# Nanobody design against an Amaricoccus NtrC family response regulator

Target, a DNA-binding NtrC family response regulator from Amaricoccus (possibly one domain of it): MKTSLTSLEDILLLEDDALISLDTEDMLLSLGAGRVHVAHSLDEAEGIIARQKLDAAVLDLVIGAARSEDLARRLVEQSMPVIFASGYGDVGAIAEGLEHVPTVRKPYSAQALEAALAAAFSGYKMN

Starting nanobody, numbered sequentially along the chain: QVQLVESGGGLVQPGGSLRLSCAASGFTFSSSQGYWVRQAPGKGPEWLSHMSPSGKSTKYTDSVKGRFTISRDNAKNTLYLQMNSLKPDDTAVYYCVALTYDPFSNAYWGQGTQVTVSS

The predicted pose of the binder on its target:
Amino acid sequence: MKTSLTSLEDILLLEDDALISLDTEDMLLSLGAGRVHVAHSLDEAEGIIARQKLDAAVLDLVIGAARSEDLARRLVEQSMPVIFASGYGDVGAIAEGLEHVPTVRKPYSAQALEAALAAAFSGYKMN
Amino acid sequence: QVQLVESGGGLVQPGGSLRLSCAASGFTFSSSQGYWVRQAPGKGPEWLSHMSPSGKSTKYTDSVKGRFTISRDNAKNTLYLQMNSLKPDDTAVYYCVALTYDPFSNAYWGQGTQVTVSS
């Protein structure tokens, strides 16, 4: 089965770990992303969003001491495909109203990332 | 070795029902995200439904909402799709997909099961 992700021109990647962000950026580019905009904090992500039109986002669920759910909600409300990346040590449930957002557990393969993104692109049509 | 095996497809008249099953082995099914995806001839894949690992969260695309129901039985390592009020447009190969993280994140696809709704 072939998954179409050809509409991945500009992707936000929110990830504070330098090695994970490099590996994930490589995966996204291999899947056909045009550009990957890496943010290592919520503040950097906000700056990118303010200056850049984005087609999708891969959001670390817990980044530093903060959670990305408020950002995810805003992006989902704008009909942007969003997925969460979750670490093994992450605590707390995903916020109410976001349980439909596809989630991958770290470490993830390119196949898992692709499937989650495909689900997210389809899921903005689901309710 | 990981396996997802769909079953329950077949030929049915419009208005009929089918229940698809997806038997999983070789990974921790109870912590996986579960999906049903279909592909009709000449069309791209259509992601129909999602169920969270615990089964507490479900989502459907508009084309099947109200007619199809996703469910899971984690004790039996099985994902289900109950398909009611079937239409000719539902004719496709149906796949289950599992997003896993144990021991590492992967996406696994079943071989698919054919559903044919003939008018």
């Amino acid at each position: 089965m072939k998954t179409s992700l050809t509409s991945l021109e500009d992707i936000l990647l929110l990830e504070d770990d330098a090695l994970i962000s490099l590996d994930t950026e490589d995966m996204l580019l291999s899947l056909g992303a045009g550009r990957v905009h890496v943010a290592h904090s919520l503040d950097e992500a906000e700056g990118i969003i303010a200056r850049q039109k984005l087609d999708a986002a891969v959001l670390d669920l817990v980044i530093g001491a903060a959670r990305s759910e408020d950002l995810a909600r805003r992006l989902v409300e704008q009909s942007m495909p969003v997925i969460f990346a979750s670490g093994y040590g992450d605590v707390g449930a995903i916020a109410e109203g976001l349980e439909h957002v596809p989630t991958v557990r770290k470490p993830y393969s390119a196949q898992a990332l692709e499937a989650a993104l495909a689900a997210a692109f389809s899921g903005y049509k689901m309710n | 070795q990981v396996q997802l095996v769909e079953s329950g497809g077949g030929l049915v008249q419009p208005g009929g029902s089918l229940r698809l099953s997806c038997a999983a082995s070789g990974f921790t099914f109870s912590s996986s995200q579960g999906y049903w995806v279909r592909q009709a001839p000449g069309k791209g894949p259509e992601w129909l439904s999602h169920m969270s690992p615990s089964g507490k969260s479900t989502k459907y695309t508009d084309s099947v909402k109200g007619r199809f129901t996703i469910s899971r039985d984690n004790a039996k390592n099985t994902l289900y799709l109950q398909m009611n009020s079937l239409k000719p447009d539902d004719t496709a190969v149906y796949y289950c997909v599992a997003l896993t993280y144990d021991p590492f994140s992967n996406a696994y696809w079943g071989q698919g099961t054919q559903v044919t709704v003939s008018s």

All structures and binding outcomes here came from prediction, and none was measured.

## Positions across the CDR loops

For the mutant combining Y35S in CDR1 with S105Y in CDR3, binding probably deteriorated. The pair removed an aromatic ring from one loop and added one to another. Neither the mutant nor the starting nanobody could be placed reliably on the target, so contacts offered no explanation. The starting sequence remained the working design.

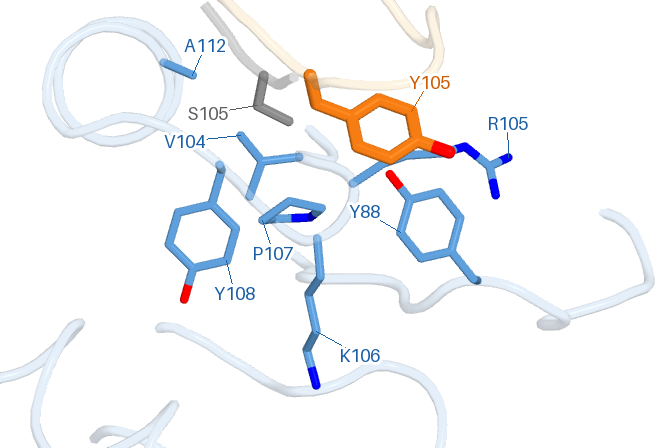
S105Y near target Val104, Arg105 and Tyr108, with the old side chain in gray, the new one in orange and target residues in blue. Dashes in these pictures mark polar contacts in a single prediction; the discussion ignores those that don't recur across predictions.

The Y35R and A107V mutant was flagged for lower predicted affinity. It introduced a positive charge in CDR1 and a branched side chain in CDR3. The binding position was still uncertain, leaving the decline unexplained, and both changes were dropped.

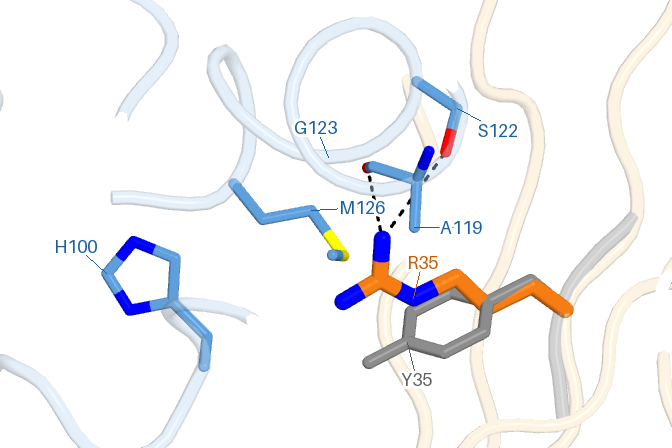
Y35R near target His100, Ala119 and Met126, with the old binder laid onto the new pose.

Our model suggested that S57H in CDR2 with A107Q in CDR3 hindered recognition of the target. Each replaced a small side chain with a larger polar one, but again no dependable complex emerged to interpret. Neither was kept.

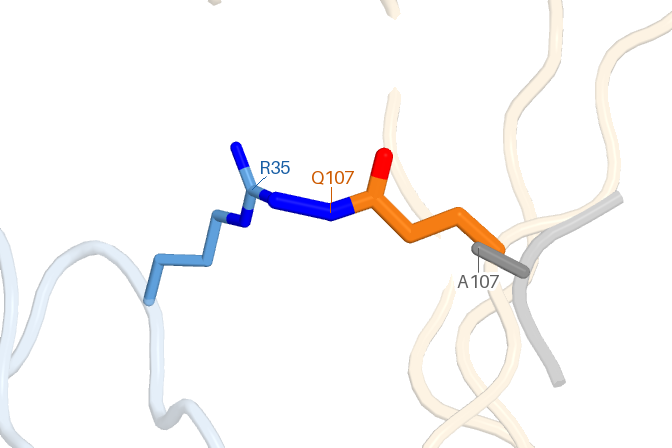
A107Q near target Arg35, with the old binder laid onto the new pose.

Y101L and N106D, both in CDR3, left the predicted hold on the target far tighter. Where there had been no reliable placement, binder Leu101 now lay against target strand residues Val104 and Arg105, and binder Asp106 formed a hydrogen bond with target Ser109. Leucine plausibly suited the valine and the nonpolar stem of the arginine, while a carboxylate is a good partner for a serine hydroxyl. The credit could not be divided, and both changes entered the working design.

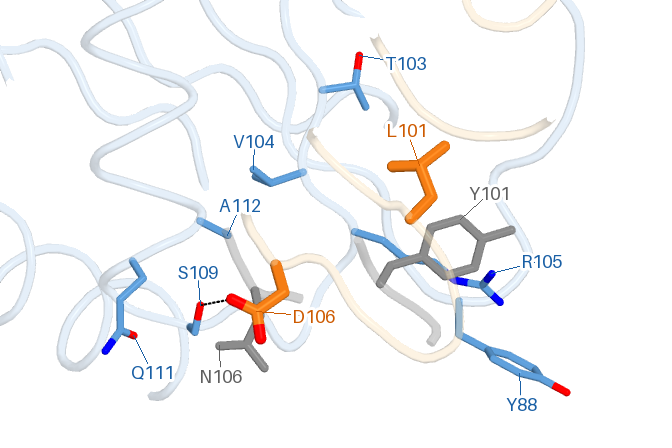
Y101L and N106D with target Val104, Arg105 and Ser109.

K59Y in CDR2 with S105D in CDR3 amounted to a large predicted setback. Binder Lys59 had rested against target His100 and Met126, while binder Ser105 had touched target Val104 and hydrogen-bonded to the backbone of target Arg105. The mutant had no well-defined pose. Either change could have been responsible, and both were discarded.

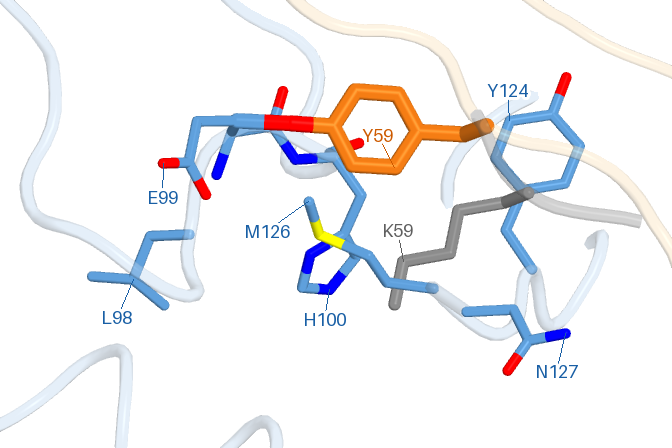
K59Y near target His100, Tyr124 and Met126.

For the S31N mutant, in CDR1, binding probably improved greatly. Neither serine nor asparagine made steady contact with the target, and the new interactions appeared elsewhere. Binder Gln33 gained a hydrogen bond to the backbone of target Val101 and contact with target Pro102, and binder Phe104 formed a backbone hydrogen bond with target Pro107. Asn31 may have acted indirectly, through the shape of its loop. It joined the working design.

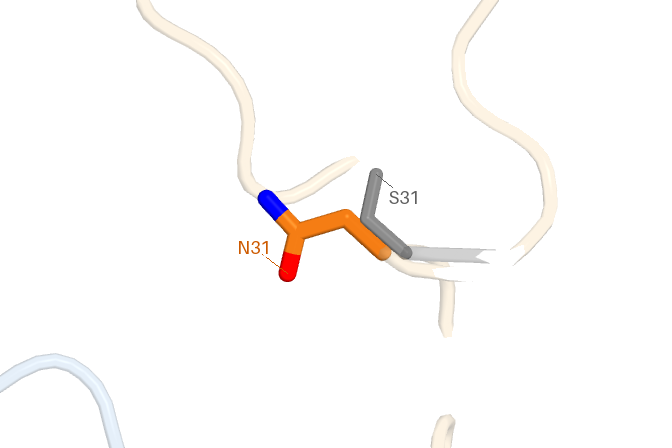
S31N, with no target residue close enough to be drawn.

The CDR3 mutant with L99W and F104Q showed a steep fall in predicted affinity. Binder Leu99 had nestled among target Val104, Ala112 and Ala116, where strand meets helix, and binder Phe104 had covered target Pro107. Afterwards the binder could not be positioned with confidence. Tryptophan may have been too bulky for its patch, or glutamine too polar for the proline surface. The pair was dropped.

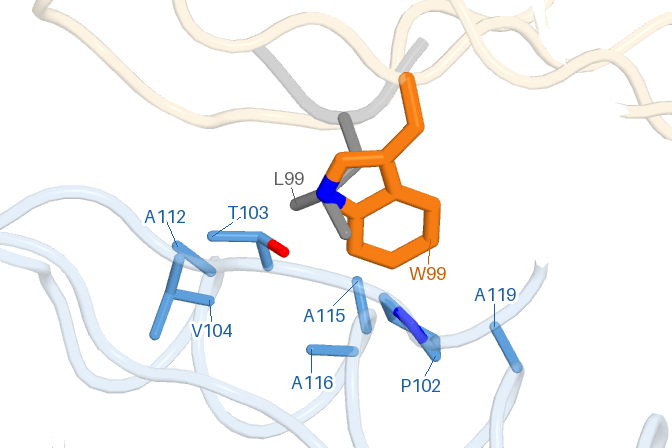
L99W near target Val104, Ala112 and Ala116.

## CDR2 position 59 and the other loops

Our model suggested that K59R with F104P enhanced recognition of the target. Binder Arg59 kept the lysine's contacts with target His100 and Met126, reached target Tyr124 and added a hydrogen bond to the histidine. Binder Pro104 still lay against target Pro107 but lost the backbone hydrogen bond, consistent with proline having no amide hydrogen. Binder Gln33 also gave up its contacts with target Val101 and Pro102. Both changes were carried into the working design.

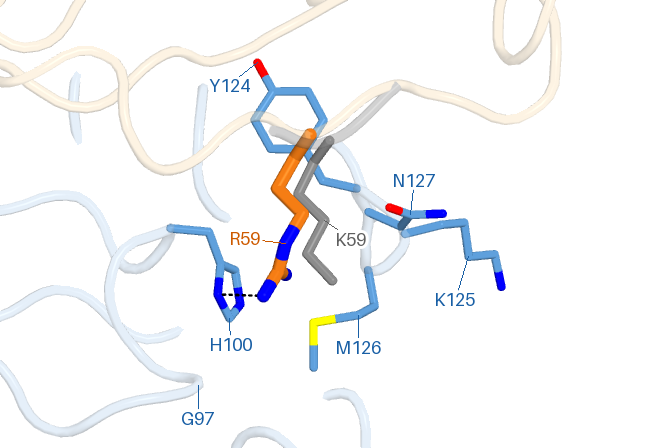
K59R with target His100, Tyr124 and Met126.

The reversion R59K left the predicted hold looser than in the working design. Lysine still touched target His100, Tyr124 and Met126, but the hydrogen bond to His100 disappeared, as did the packing of binder Gln33 against target Thr103. This single change showed that arginine contributed in its own right, probably because its longer reach and guanidinium group allowed that bond. Arg59 stayed.

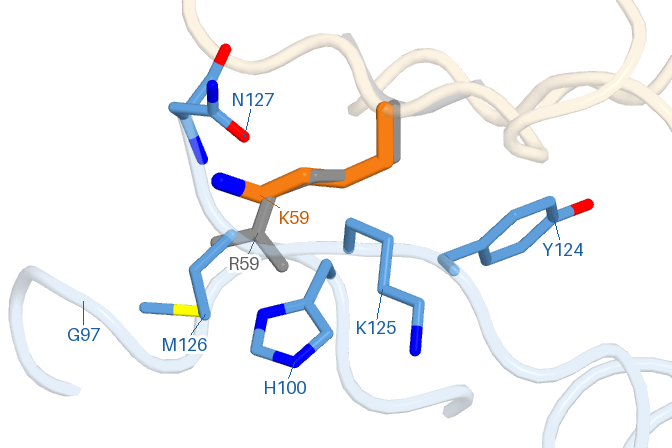
R59K with target His100, Tyr124 and Met126.

T58N in CDR2 with L101Y was, in sum, a major predicted setback. Binder residue 58 only grazed target Asn127 in either form. Binder Leu101 had lain along target Thr103, Val104 and Arg105, with a backbone hydrogen bond to Arg105. Tyrosine kept only the packing against Arg105 and hydrogen-bonded to target Ser86, while binder Gln33 no longer packed against target Thr103. Poorer coverage of the strand seemed the likelier cause, though it was not isolated. Neither change was retained.

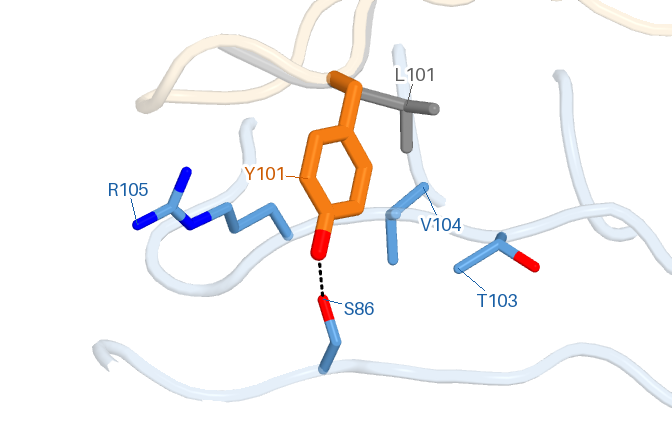
L101Y with target Ser86, Thr103, Val104 and Arg105.

For the Y35F and D106Y mutant, binding probably deteriorated sharply. Without its hydroxyl, binder residue 35 still touched target Ala119 but no longer target Tyr124. Binder Tyr106 leaned against target Gln111 and lacked the aspartate's hydrogen bond to target Ser109. Either loss could have mattered, and the working design stood.

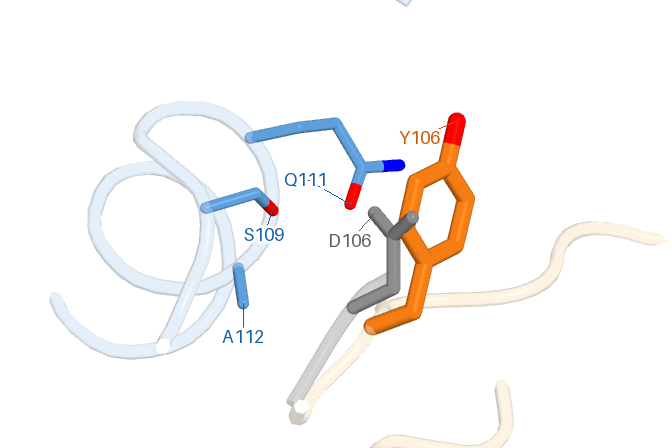
D106Y with target Ser109, Gln111 and Ala112.

The R59Y and L101R mutant was flagged for much lower predicted affinity. It took the binder's arginine away from target His100 and replaced the leucine on the target's strand with a positive charge, near target Arg105. No trustworthy pose remained. A lost hydrogen bond and charge repulsion were both plausible causes, and the pair was set aside.

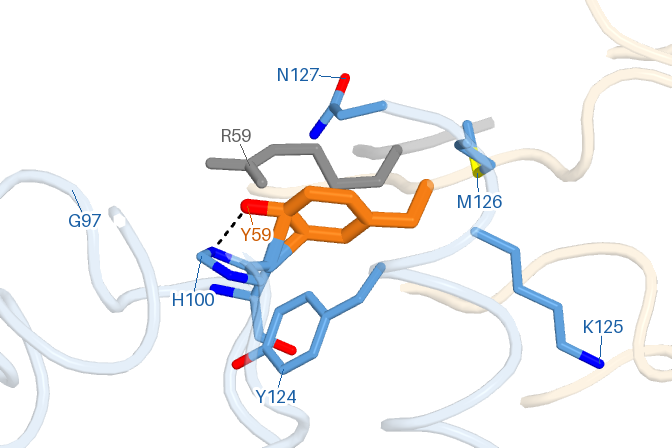
R59Y near target His100, Tyr124 and Met126.

## Positions 33 and 105

Our model suggested that Q33A, in CDR1, severely hindered recognition of the target. Binder Gln33 had lain against target Thr103 and hydrogen-bonded to its backbone. Alanine made no lasting contact, and binder Arg59 also lost touch with target Met126. The position appeared to need a side chain long and polar enough to reach the strand's backbone, so glutamine stayed.

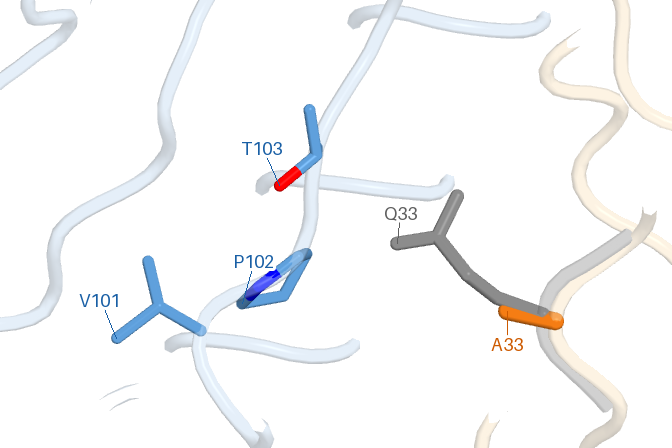
Q33A near target Val101, Pro102 and Thr103.

S105T left the predicted hold far looser. Binder Ser105 had fitted against target Val104, Arg105 and Tyr108. Its main chain had hydrogen-bonded with target Arg105, Pro107 and Ser109, and its hydroxyl with the backbone of Arg105. Threonine retained only packing against that arginine. Binder Gln33 and Pro103 also lost their packing against target Thr103 and Arg105, respectively. The extra methyl group probably kept the backbones from approaching closely, and the change was dropped.

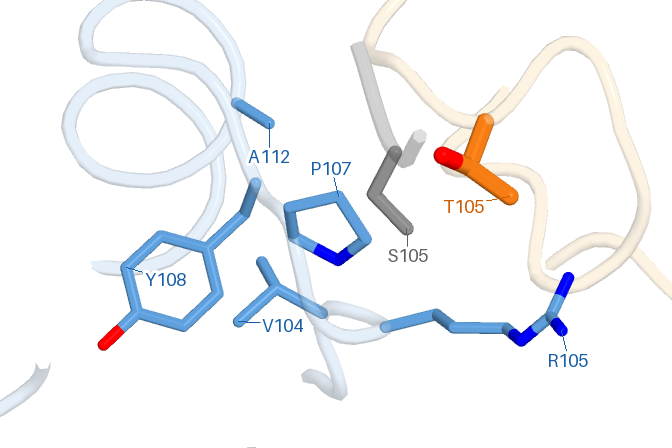
S105T with target Val104, Arg105, Pro107 and Tyr108.

S105D on its own was a large predicted setback. Aspartate still touched target Val104 and Arg105 and bonded to the arginine's backbone, but the binder's main-chain hydrogen bonds at this position were gone. Binder Gln33, Pro45 and Pro104 lost packing against target Thr103, Thr3 and Pro107, respectively. A nearby positive charge was evidently not enough to favor an acid at a site that seemed to have little room beyond serine. Ser105 was kept.

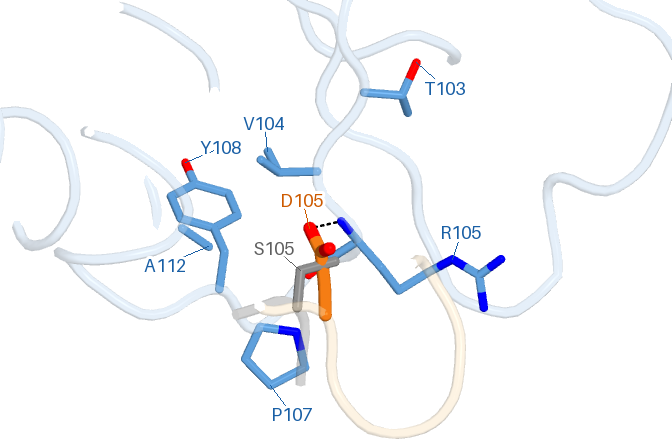
S105D with target Val104, Arg105, Pro107 and Tyr108.

## CDR3 along the target's strand and helix

For the L99F and A107L mutant, binding probably became much weaker. Binder Phe99 kept target Ala116 but exchanged target Val104 and Ala112 for Pro102, Thr103 and Ala115. Binder Leu107 pressed against target Ala115, which the alanine had only brushed. The whole binder shifted, and its Gln33 moved from target Thr103 to Glu99 and His100. The added bulk may have pushed it out of register with the strand. Both changes were discarded.

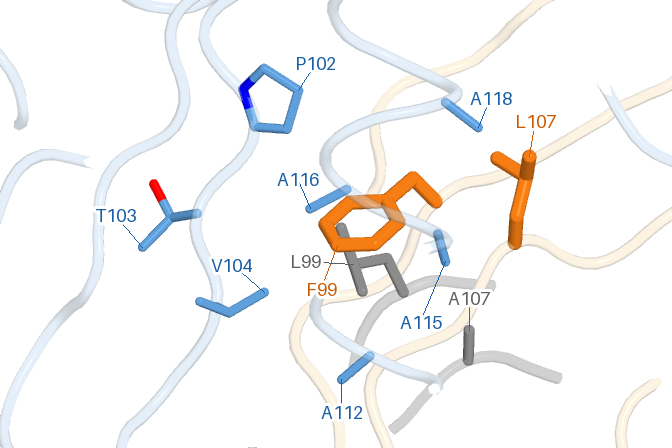
L99F and A107L with target Val104, Ala112, Ala115 and Ala116.

The L101F and P103A mutant showed a large drop in predicted affinity. Binder Phe101 still covered target Thr103, Val104 and Arg105 and also reached target Ser86, but lacked the leucine's backbone hydrogen bond to Arg105. Binder Ala103 touched that arginine as the proline had, while binder Gln33 lost its hold on target Thr103. A larger ring or a more flexible loop could have disturbed the fit. The working design was unchanged.

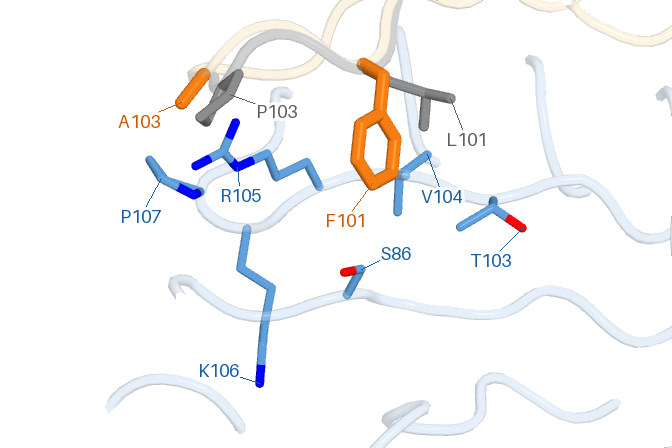
L101F and P103A with target Ser86, Thr103, Val104 and Arg105.

Our model suggested that L101R with P103M strongly hindered recognition of the target. Binder Arg101 merely skimmed target Asp90 and Arg105, giving up the leucine's packing and backbone bond. Binder Met103 kept contact with target Arg105 and added target Tyr88, but binder Ser105 no longer touched target Val104. Losing the nonpolar fit along the strand may have outweighed the new contact. Neither change was adopted.

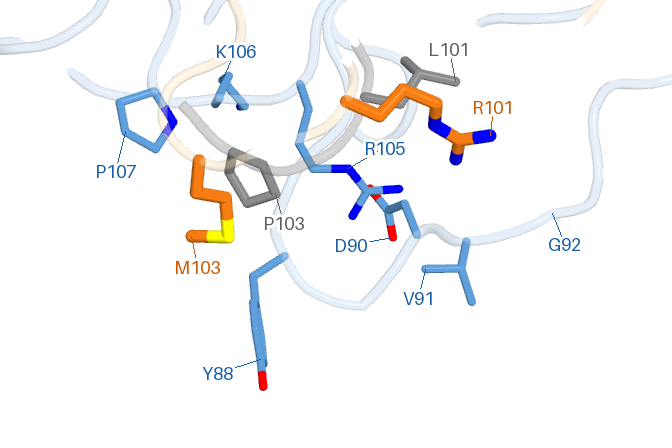
L101R and P103M with target Tyr88, Asp90 and Arg105.

## The whole interface

The best design overall carried S31N, K59R, Y101L, F104P and N106D. It had a confidently modelled interface and was predicted to bind far better than the starting nanobody.

Final sequence: QVQLVESGGGLVQPGGSLRLSCAASGFTFSNSQGYWVRQAPGKGPEWLSHMSPSGKSTRYTDSVKGRFTISRDNAKNTLYLQMNSLKPDDTAVYYCVALTLDPPSDAYWGQGTQVTVSS

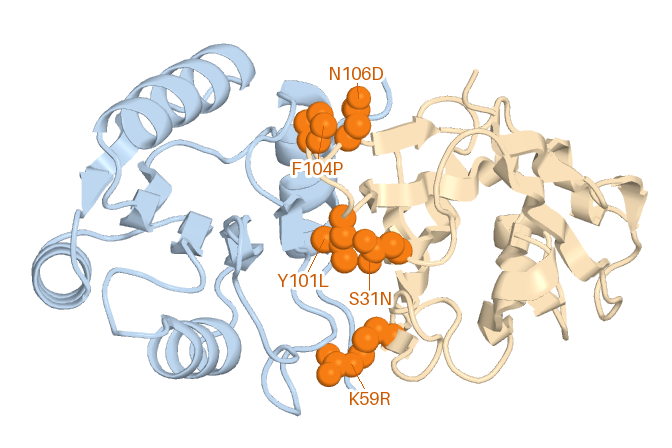
The whole final complex, with the target in pale blue, the binder in pale orange and side chains that differ from the start as orange spheres.

The predictions favored a binder that followed the target's backbone closely from Thr103 to Ser109. The clearest preferences, from single changes, were for the long polar Gln33 reaching target Thr103, the small unbranched Ser105 allowing main-chain hydrogen bonds, and Arg59 bonding to target His100. Binder Asn31 was also favored, despite making no steady contact.

Evidence from paired changes was less direct. It favored leucine at binder position 99 against target Val104, Ala112 and Ala116, leucine at 101 along the strand, and aspartate at 106 facing target Ser109. The best design also had binder Tyr35 against target Ala119 and Tyr124, and binder Pro103 and Pro104 against target Arg105 and Pro107. Its framework, never varied, added contacts from Pro45 to the target's N-terminus, Trp47 to its helix, and Tyr60 and Lys65 to its C-terminal tail.

The predictions argued against trimming binder Gln33, replacing Arg59 with lysine or enlarging Ser105. More tentatively, they disfavored aromatic rings at binder positions 59, 99, 101 and 106, and arginine at 101. Extra side-chain contact was not favored when it came at the cost of hydrogen bonds to the target's backbone.